# Substitutions in a nanobody designed against UPF0102 protein AMJ80_09930

The starting design was a 124-residue nanobody (VHH) modelled against the bacterial UPF0102 protein AMJ80_09930. All structures, and the effect of every substitution, were predicted computationally rather than measured.

Target sequence: MKKSTGNRGEKLACKYIKKHAMKILETNYRALRGEIDIIAQEDCRIVFIEVKTNNAGSGVPPELRVNPAKQRQIGKIAQAYLQKTGKYGIDCRFDVIGVILHDKGKHEITHIRDAFWLQGNI

Starting nanobody: QVQLVESGGGLVQAGGSLRLSCAASRRDFVFFDVAWFRQAPGKEREFVAKIIRITSRTTYGDSVKGRFTISRDNAEYLVYLQMDSLKPEDTAVYYCAATKDFGGGVKESDYDYWGQGTQVTVSS

In silico complex, binder last:
Amino acid sequence: MKKSTGNRGEKLACKYIKKHAMKILETNYRALRGEIDIIAQEDCRIVFIEVKTNNAGSGVPPELRVNPAKQRQIGKIAQAYLQKTGKYGIDCRFDVIGVILHDKGKHEITHIRDAFWLQGNI
Amino acid sequence: QVQLVESGGGLVQAGGSLRLSCAASRRDFVFFDVAWFRQAPGKEREFVAKIIRITSRTTYGDSVKGRFTISRDNAEYLVYLQMDSLKPEDTAVYYCAATKDFGGGVKESDYDYWGQGTQVTVSS
Repeated sequence: MKKSTGNRGEKLACKYIKKHAMKILETNYRALRGEIDIIAQEDCRIVFIEVKTNNAGSGVPPELRVNPAKQRQIGKIAQAYLQKTGKYGIDCRFDVIGVILHDKGKHEITHIRDAFWLQGNI
Repeated sequence: QVQLVESGGGLVQAGGSLRLSCAASRRDFVFFDVAWFRQAPGKEREFVAKIIRITSRTTYGDSVKGRFTISRDNAEYLVYLQMDSLKPEDTAVYYCAATKDFGGGVKESDYDYWGQGTQVTVSS
């Protein structure tokens, strides 16, 4: 993802989040040499959000799956956030927001709630 | 460094219910993956259920699916195993196990910390 494309995608994701009754707590939260794009609150739950952005002209929609290594990285950063803020007993989830940028400022958003969990081996 | 203590075991008639509890000595227990294993006499230790950190997603062994429920009370640093519709085949010592490492699964080698176990006996 190009840096300027990602910045536009994240801004659009923030607007979407606010429009859908979620409160933004942090953007680009940095810890452990990594980053969580958006941390939000929905009711009594903390939502950790990965934003995936592509231009429509690429012909390839954003890959909305988060690979296991990235899931672990996001999980460690989320844990650091919860420890720092003292939120030991709050419910949490991990979401993905996909953003496709079109010409003339148009865009499409896909919001996948509960997109992954830290380990899921059966 | 982490002490796990199981409780709630005992003798129960077939068809009955028990709730096991696993308590930990540390408040950061909420960031551990936790599992229940069991061992019947003469058998290998068997995975029963797990609950992962943060999201509290659960996984069950085939033999207990639909009858057992693992849950977590993060405010009290407790993990529970609700065992319903108990069968004599469920008779075993039940162990609470935990790990801080990401990537834990259904194998006993995935878990670093173990309780001493609690006996569950289901009479026919």

Residues are numbered sequentially along each chain, without an antibody numbering scheme.

All three binding loops met the target. In CDR1, Arg27, Val30 and Phe31 gathered around target Tyr88, with Phe31 also lying against a helix. In CDR2, Ile54 reached target Cys92 and Phe94, while Ile52, Thr55 and Arg57 rested on target Trp117. Binder Arg57 also formed a salt bridge with target Asp114, and binder Lys50 hydrogen-bonded to the backbone of target Asn121. In CDR3, Phe102 lay along the helix and Val106 touched target Ile122.

## Arg53→Pro + Val106→Thr

The variant Arg53→Pro + Val106→Thr ranked lower than the starting design, which remained the parent sequence. Arg53 in CDR2 had only grazed target Gln79 and Leu118, while Val106 had rested against target Ile122. The variant could not be placed reliably. Proline restricts the backbone and threonine makes a hydrophobic contact more polar, so either could have been responsible.

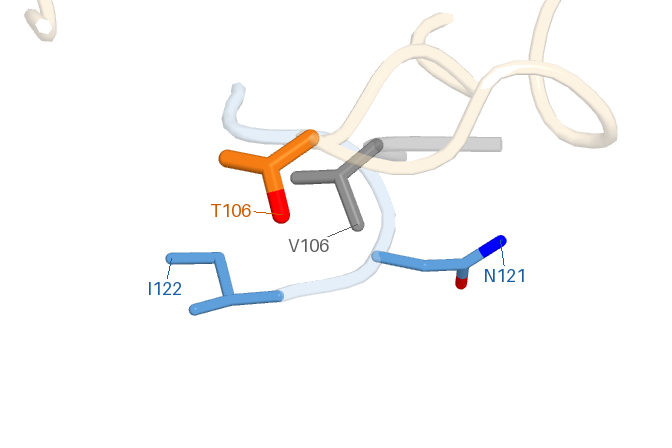
Val106→Thr near target Asn121 and Ile122, with the old side chain gray, the new one orange and target residues blue. Here and below, any dashes link polar atoms that lie close in one sampled model; the text goes by what most predictions agree on, which may be fewer bonds.

## Ile54→Thr

Ile54→Thr was expected to hurt severely. The CDR2 isoleucine had nestled among target Gln79, Cys92, Phe94 and Leu118, and with threonine no dependable pose emerged. This largely nonpolar patch probably suited a smaller, hydroxyl-bearing side chain poorly.

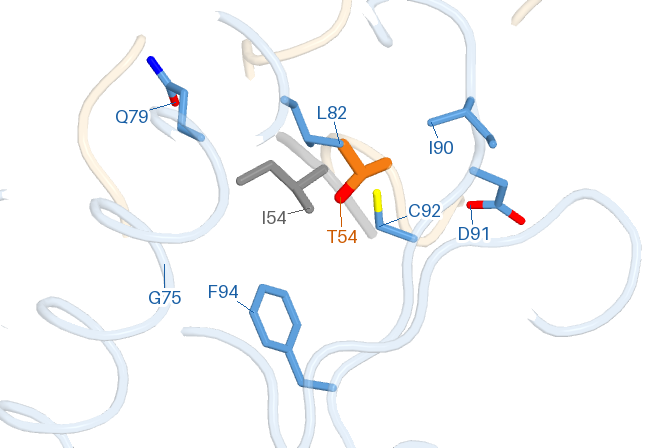
Ile54→Thr among target residues including Gln79, Leu82, Cys92 and Phe94.

## Gly104→Ser

Gly104→Ser left the ranking essentially unchanged and was not kept. The CDR3 glycine had brushed target Asn121, whereas serine made a backbone-to-backbone hydrogen bond with target Gly120. Binder Phe102 gained contact with target Gln79, but binder Lys50 lost its bond to target Asn121. The gains and the loss may have cancelled out.

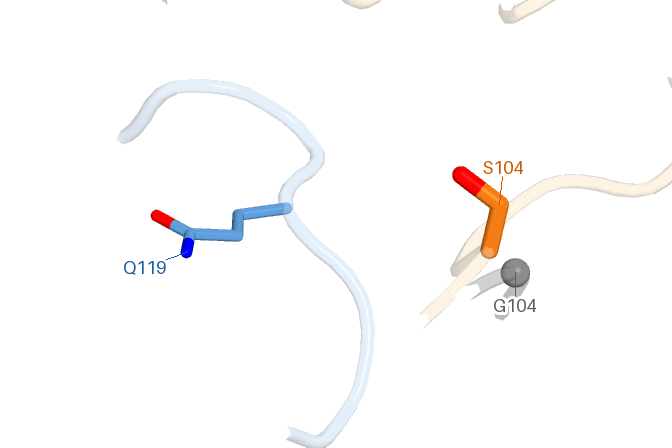
Gly104→Ser beside target Gln119.

## Phe102→Leu

With Phe102→Leu, the nanobody was expected to be a much weaker binder. The CDR3 ring had covered target Arg72, Gly75, Lys76 and Leu118, and the variant's position was uncertain. Glycine leaves an open spot on a helix that a flat ring can cover, and branched leucine may have fitted it less well.

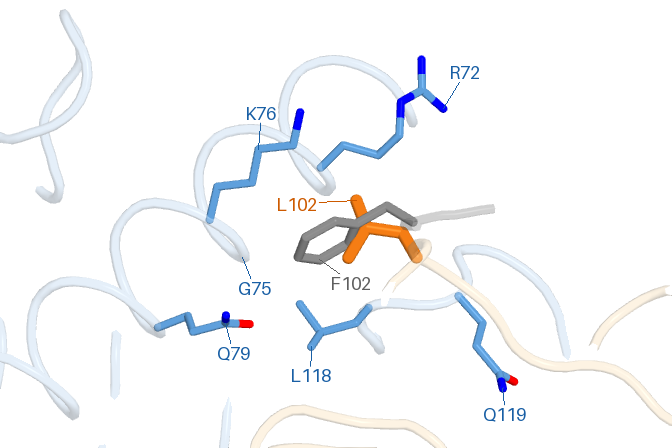
Phe102→Leu facing target Arg72, Gly75, Lys76 and Leu118.

## Arg53→Ile + Val106→Thr

Arg53→Ile + Val106→Thr ranked far lower than the parent sequence. No trustworthy pose showed what became of the light contacts of Arg53 or the packing of Val106 against target Ile122. Since the earlier pair also contained Thr106, isoleucine appeared less suitable than proline at position 53 in that setting. The effect of threonine alone remained unknown.

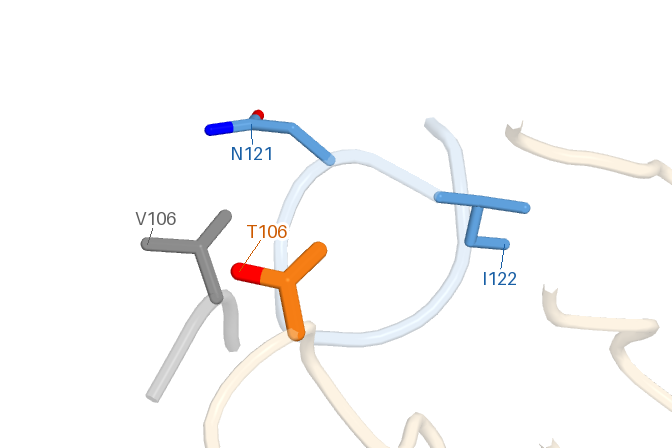
Val106→Thr next to target Asn121 and Ile122.

## Phe31→His

Phe31→His was expected to weaken binding greatly. In CDR1, phenylalanine had bridged Gln79, Leu82 and Gln83 of the target helix and Tyr88 of the following loop. The histidine variant had no well-defined placement, suggesting that a smaller, more polar ring could not sustain this packing.

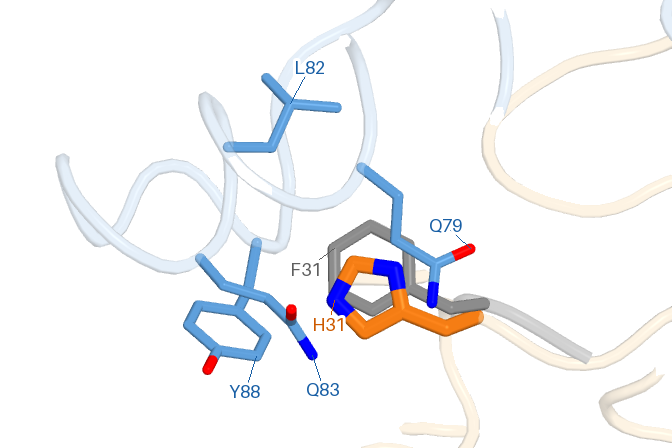
Phe31→His laid onto the earlier design's pose, with target Gln79, Leu82, Gln83 and Tyr88.

## Phe102→Lys

The Phe102→Lys variant ranked much lower. It gave up the ring that had lain on the target helix, and its new contacts could not be established. Besides lacking a flat face, lysine would bring a positive charge near target Arg72 and Lys76, which may have added repulsion.

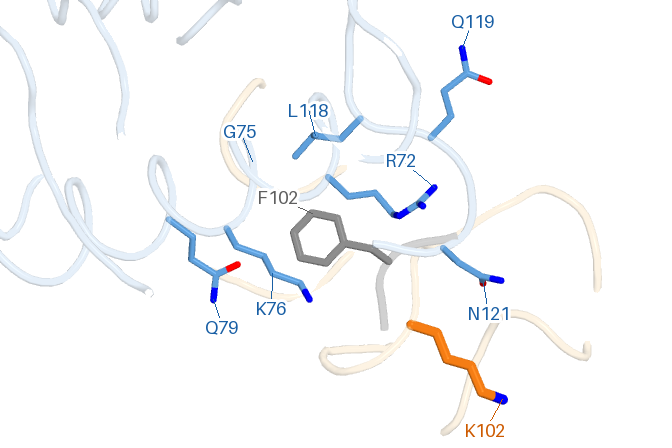
Phe102→Lys near target Arg72, Gly75, Lys76 and Gln79.

## Gly103→Arg

Gly103→Arg was expected to help, and this variant became the parent sequence. Where the CDR3 glycine had scarcely reached target Asn121, arginine hydrogen-bonded to it through its own backbone. Further hydrogen bonds appeared from binder Gly104 and Asp110 to target Asn121, and from binder Lys50 to the backbone of target Gln119. Replacing flexible glycine may have settled the loop against the target's C-terminal tail.

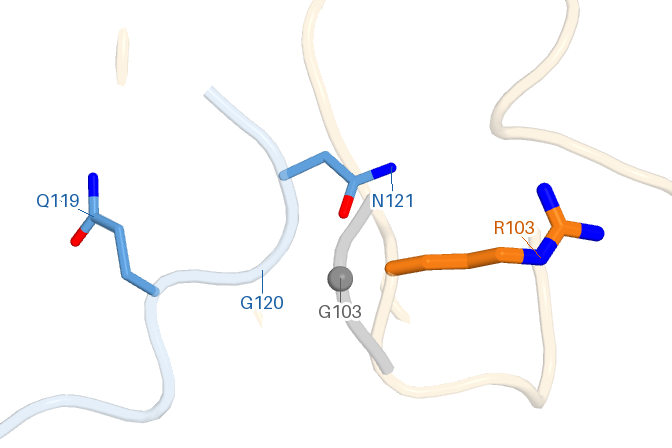
Gly103→Arg alongside target Gln119, Gly120 and Asn121.

## Phe102→Leu in the Arg103 background

Made in the new parent sequence, Phe102→Leu again ranked far lower. Phenylalanine had still been resting on target Arg72, Gly75 and Lys76, and leucine again left the pose unresolved. The added hydrogen bonds nearby apparently could not compensate for losing the ring.

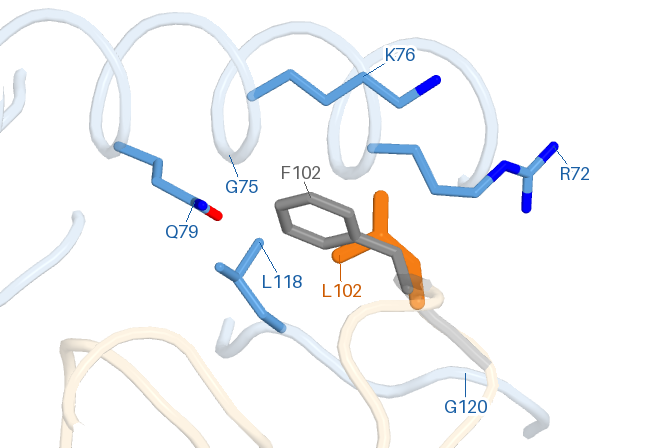
Phe102→Leu with target Arg72, Gly75, Lys76 and Gln79.

## Val30→Leu

Val30→Leu was expected to give a weaker binder. Both side chains touched target Tyr88 from CDR1, but in the variant binder Lys50 lost its hydrogen bond to the backbone of target Asn121. The bulkier leucine may have shifted the nanobody, although the local contacts offered no explanation.

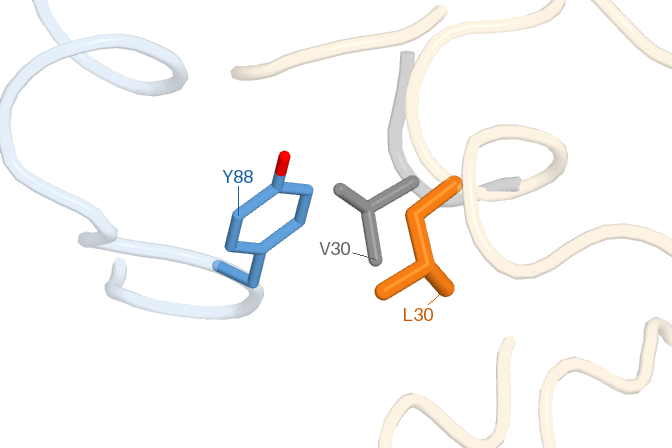
Val30→Leu against target Tyr88.

## Arg103→Asn

Arg103→Asn ranked lower than the parent sequence. The backbone hydrogen bond to target Asn121 gave way to glancing contact with target Gly120 and Asn121, and binder Ile52 lost its packing against target Gln119. Simply replacing glycine therefore seemed insufficient to hold that bond, and side-chain length or positive charge might also have mattered.

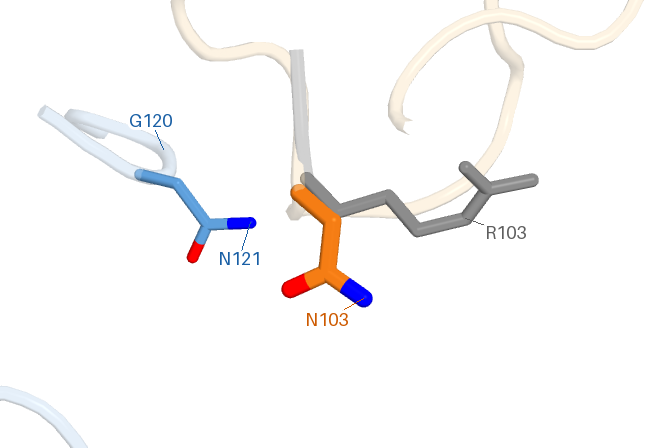
Arg103→Asn beside target Gly120 and Asn121.

## Arg57→Phe + Arg103→Lys

The variant Arg57→Phe + Arg103→Lys was expected to be a stronger binder, and both substitutions were carried forward. In the parent sequence, Arg57 had leaned on target Trp117 and no longer made its initial salt bridge. Phe57 kept the tryptophan contact and added target Gln119, while Lys103 preserved the backbone hydrogen bond to target Asn121. An aromatic ring is a plausible partner for tryptophan, but neither substitution was tried alone, so the gain could not be assigned to either.

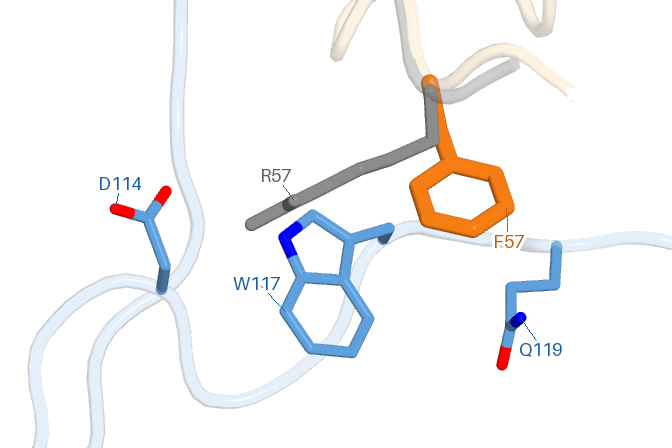
Arg57→Phe with target Asp114, Trp117 and Gln119.

## Arg53→Lys

Arg53→Lys was expected to hurt badly. By this stage the CDR2 arginine hydrogen-bonded to target Gln79, and the lysine variant could not be positioned with confidence. Because the charge was retained, the loss pointed to arginine's reach or the shape of its guanidinium group, which proline and isoleucine also lacked.

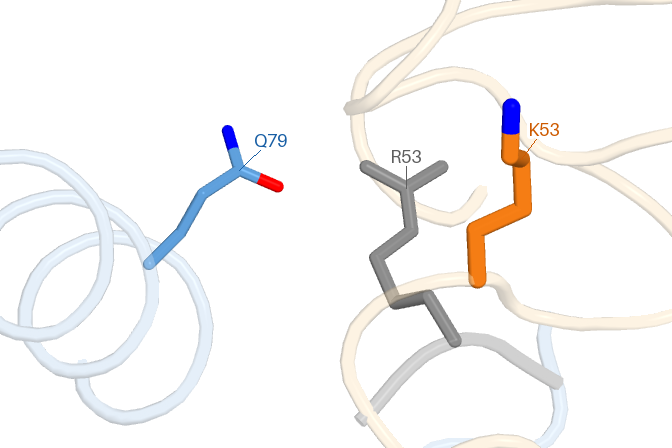
Arg53→Lys near target Gln79.

## Phe102→Tyr

With Phe102→Tyr, the design ranked far lower. Phenylalanine had sat against target Arg72, Gly75, Lys76 and Gln79, whereas tyrosine yielded no reliable arrangement. Aromatic character alone was evidently not enough, perhaps because the added hydroxyl lacked room or a hydrogen-bond partner.

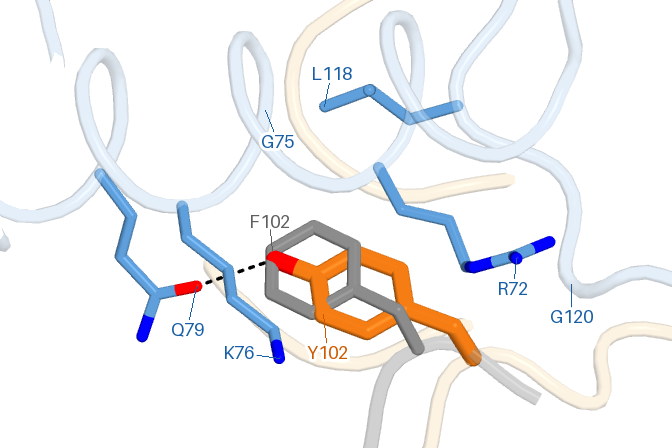
Phe102→Tyr facing target Arg72, Gly75, Lys76 and Gln79.

## Phe31→Gln

Phe31→Gln was expected to produce a far weaker binder. It removed the ring that had contacted target Gln79, Leu82, Gln83 and Tyr88, and the resulting pose was uncertain. Together with the histidine result, this suggested that the site preferred a large nonpolar side chain to a polar one.

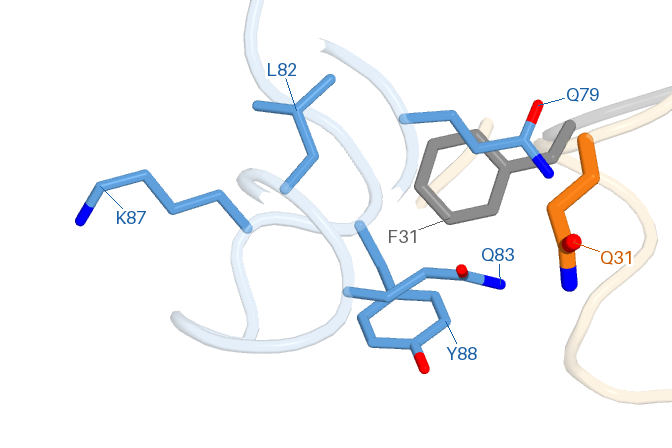
Phe31→Gln laid onto the earlier design's pose, with target Gln79, Leu82, Gln83, Lys87 and Tyr88.

## Arg57→Phe + Gly103→Lys relative to the start

The best design overall carried Arg57→Phe + Gly103→Lys, with position 103 having passed through arginine. It ranked far higher than the starting design, and its interface was predicted with moderate confidence.

Final nanobody: QVQLVESGGGLVQAGGSLRLSCAASRRDFVFFDVAWFRQAPGKEREFVAKIIRITSFTTYGDSVKGRFTISRDNAEYLVYLQMDSLKPEDTAVYYCAATKDFKGGVKESDYDYWGQGTQVTVSS

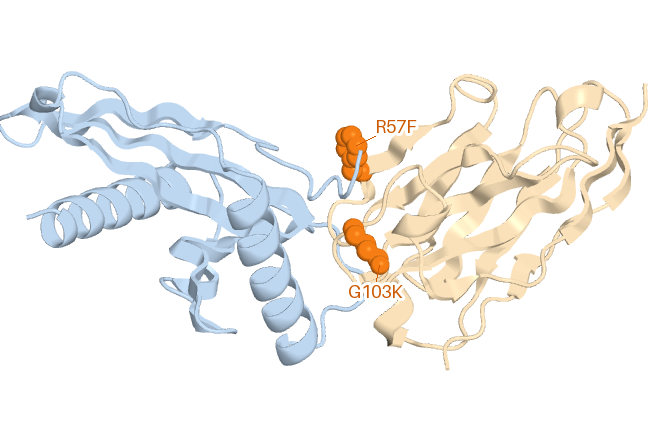
The whole final complex, with the target pale blue, the binder pale orange and the changed side chains, Phe57 and Lys103, as orange spheres.

## What the predictions favored

The predictions favored three nonpolar anchors on the binder: Phe31 between the target helix and Tyr88, Ile54 against target Cys92, Phe94 and Leu118, and Phe102 over target Gly75. They also preferred arginine at binder position 53, facing target Gln79, and valine over leucine at position 30.

Along the target's tail, they favored a long, basic residue at binder position 103, accompanied by hydrogen bonds from its backbone and from binder Lys50, Gly104 and Asp110. Binder Phe57, beside target Trp117 and Gln119, was favored in combination with Lys103.

The changes to avoid were polar replacements at the anchors, asparagine at position 103, and even the seemingly conservative Phe102→Leu, Phe102→Tyr and Arg53→Lys.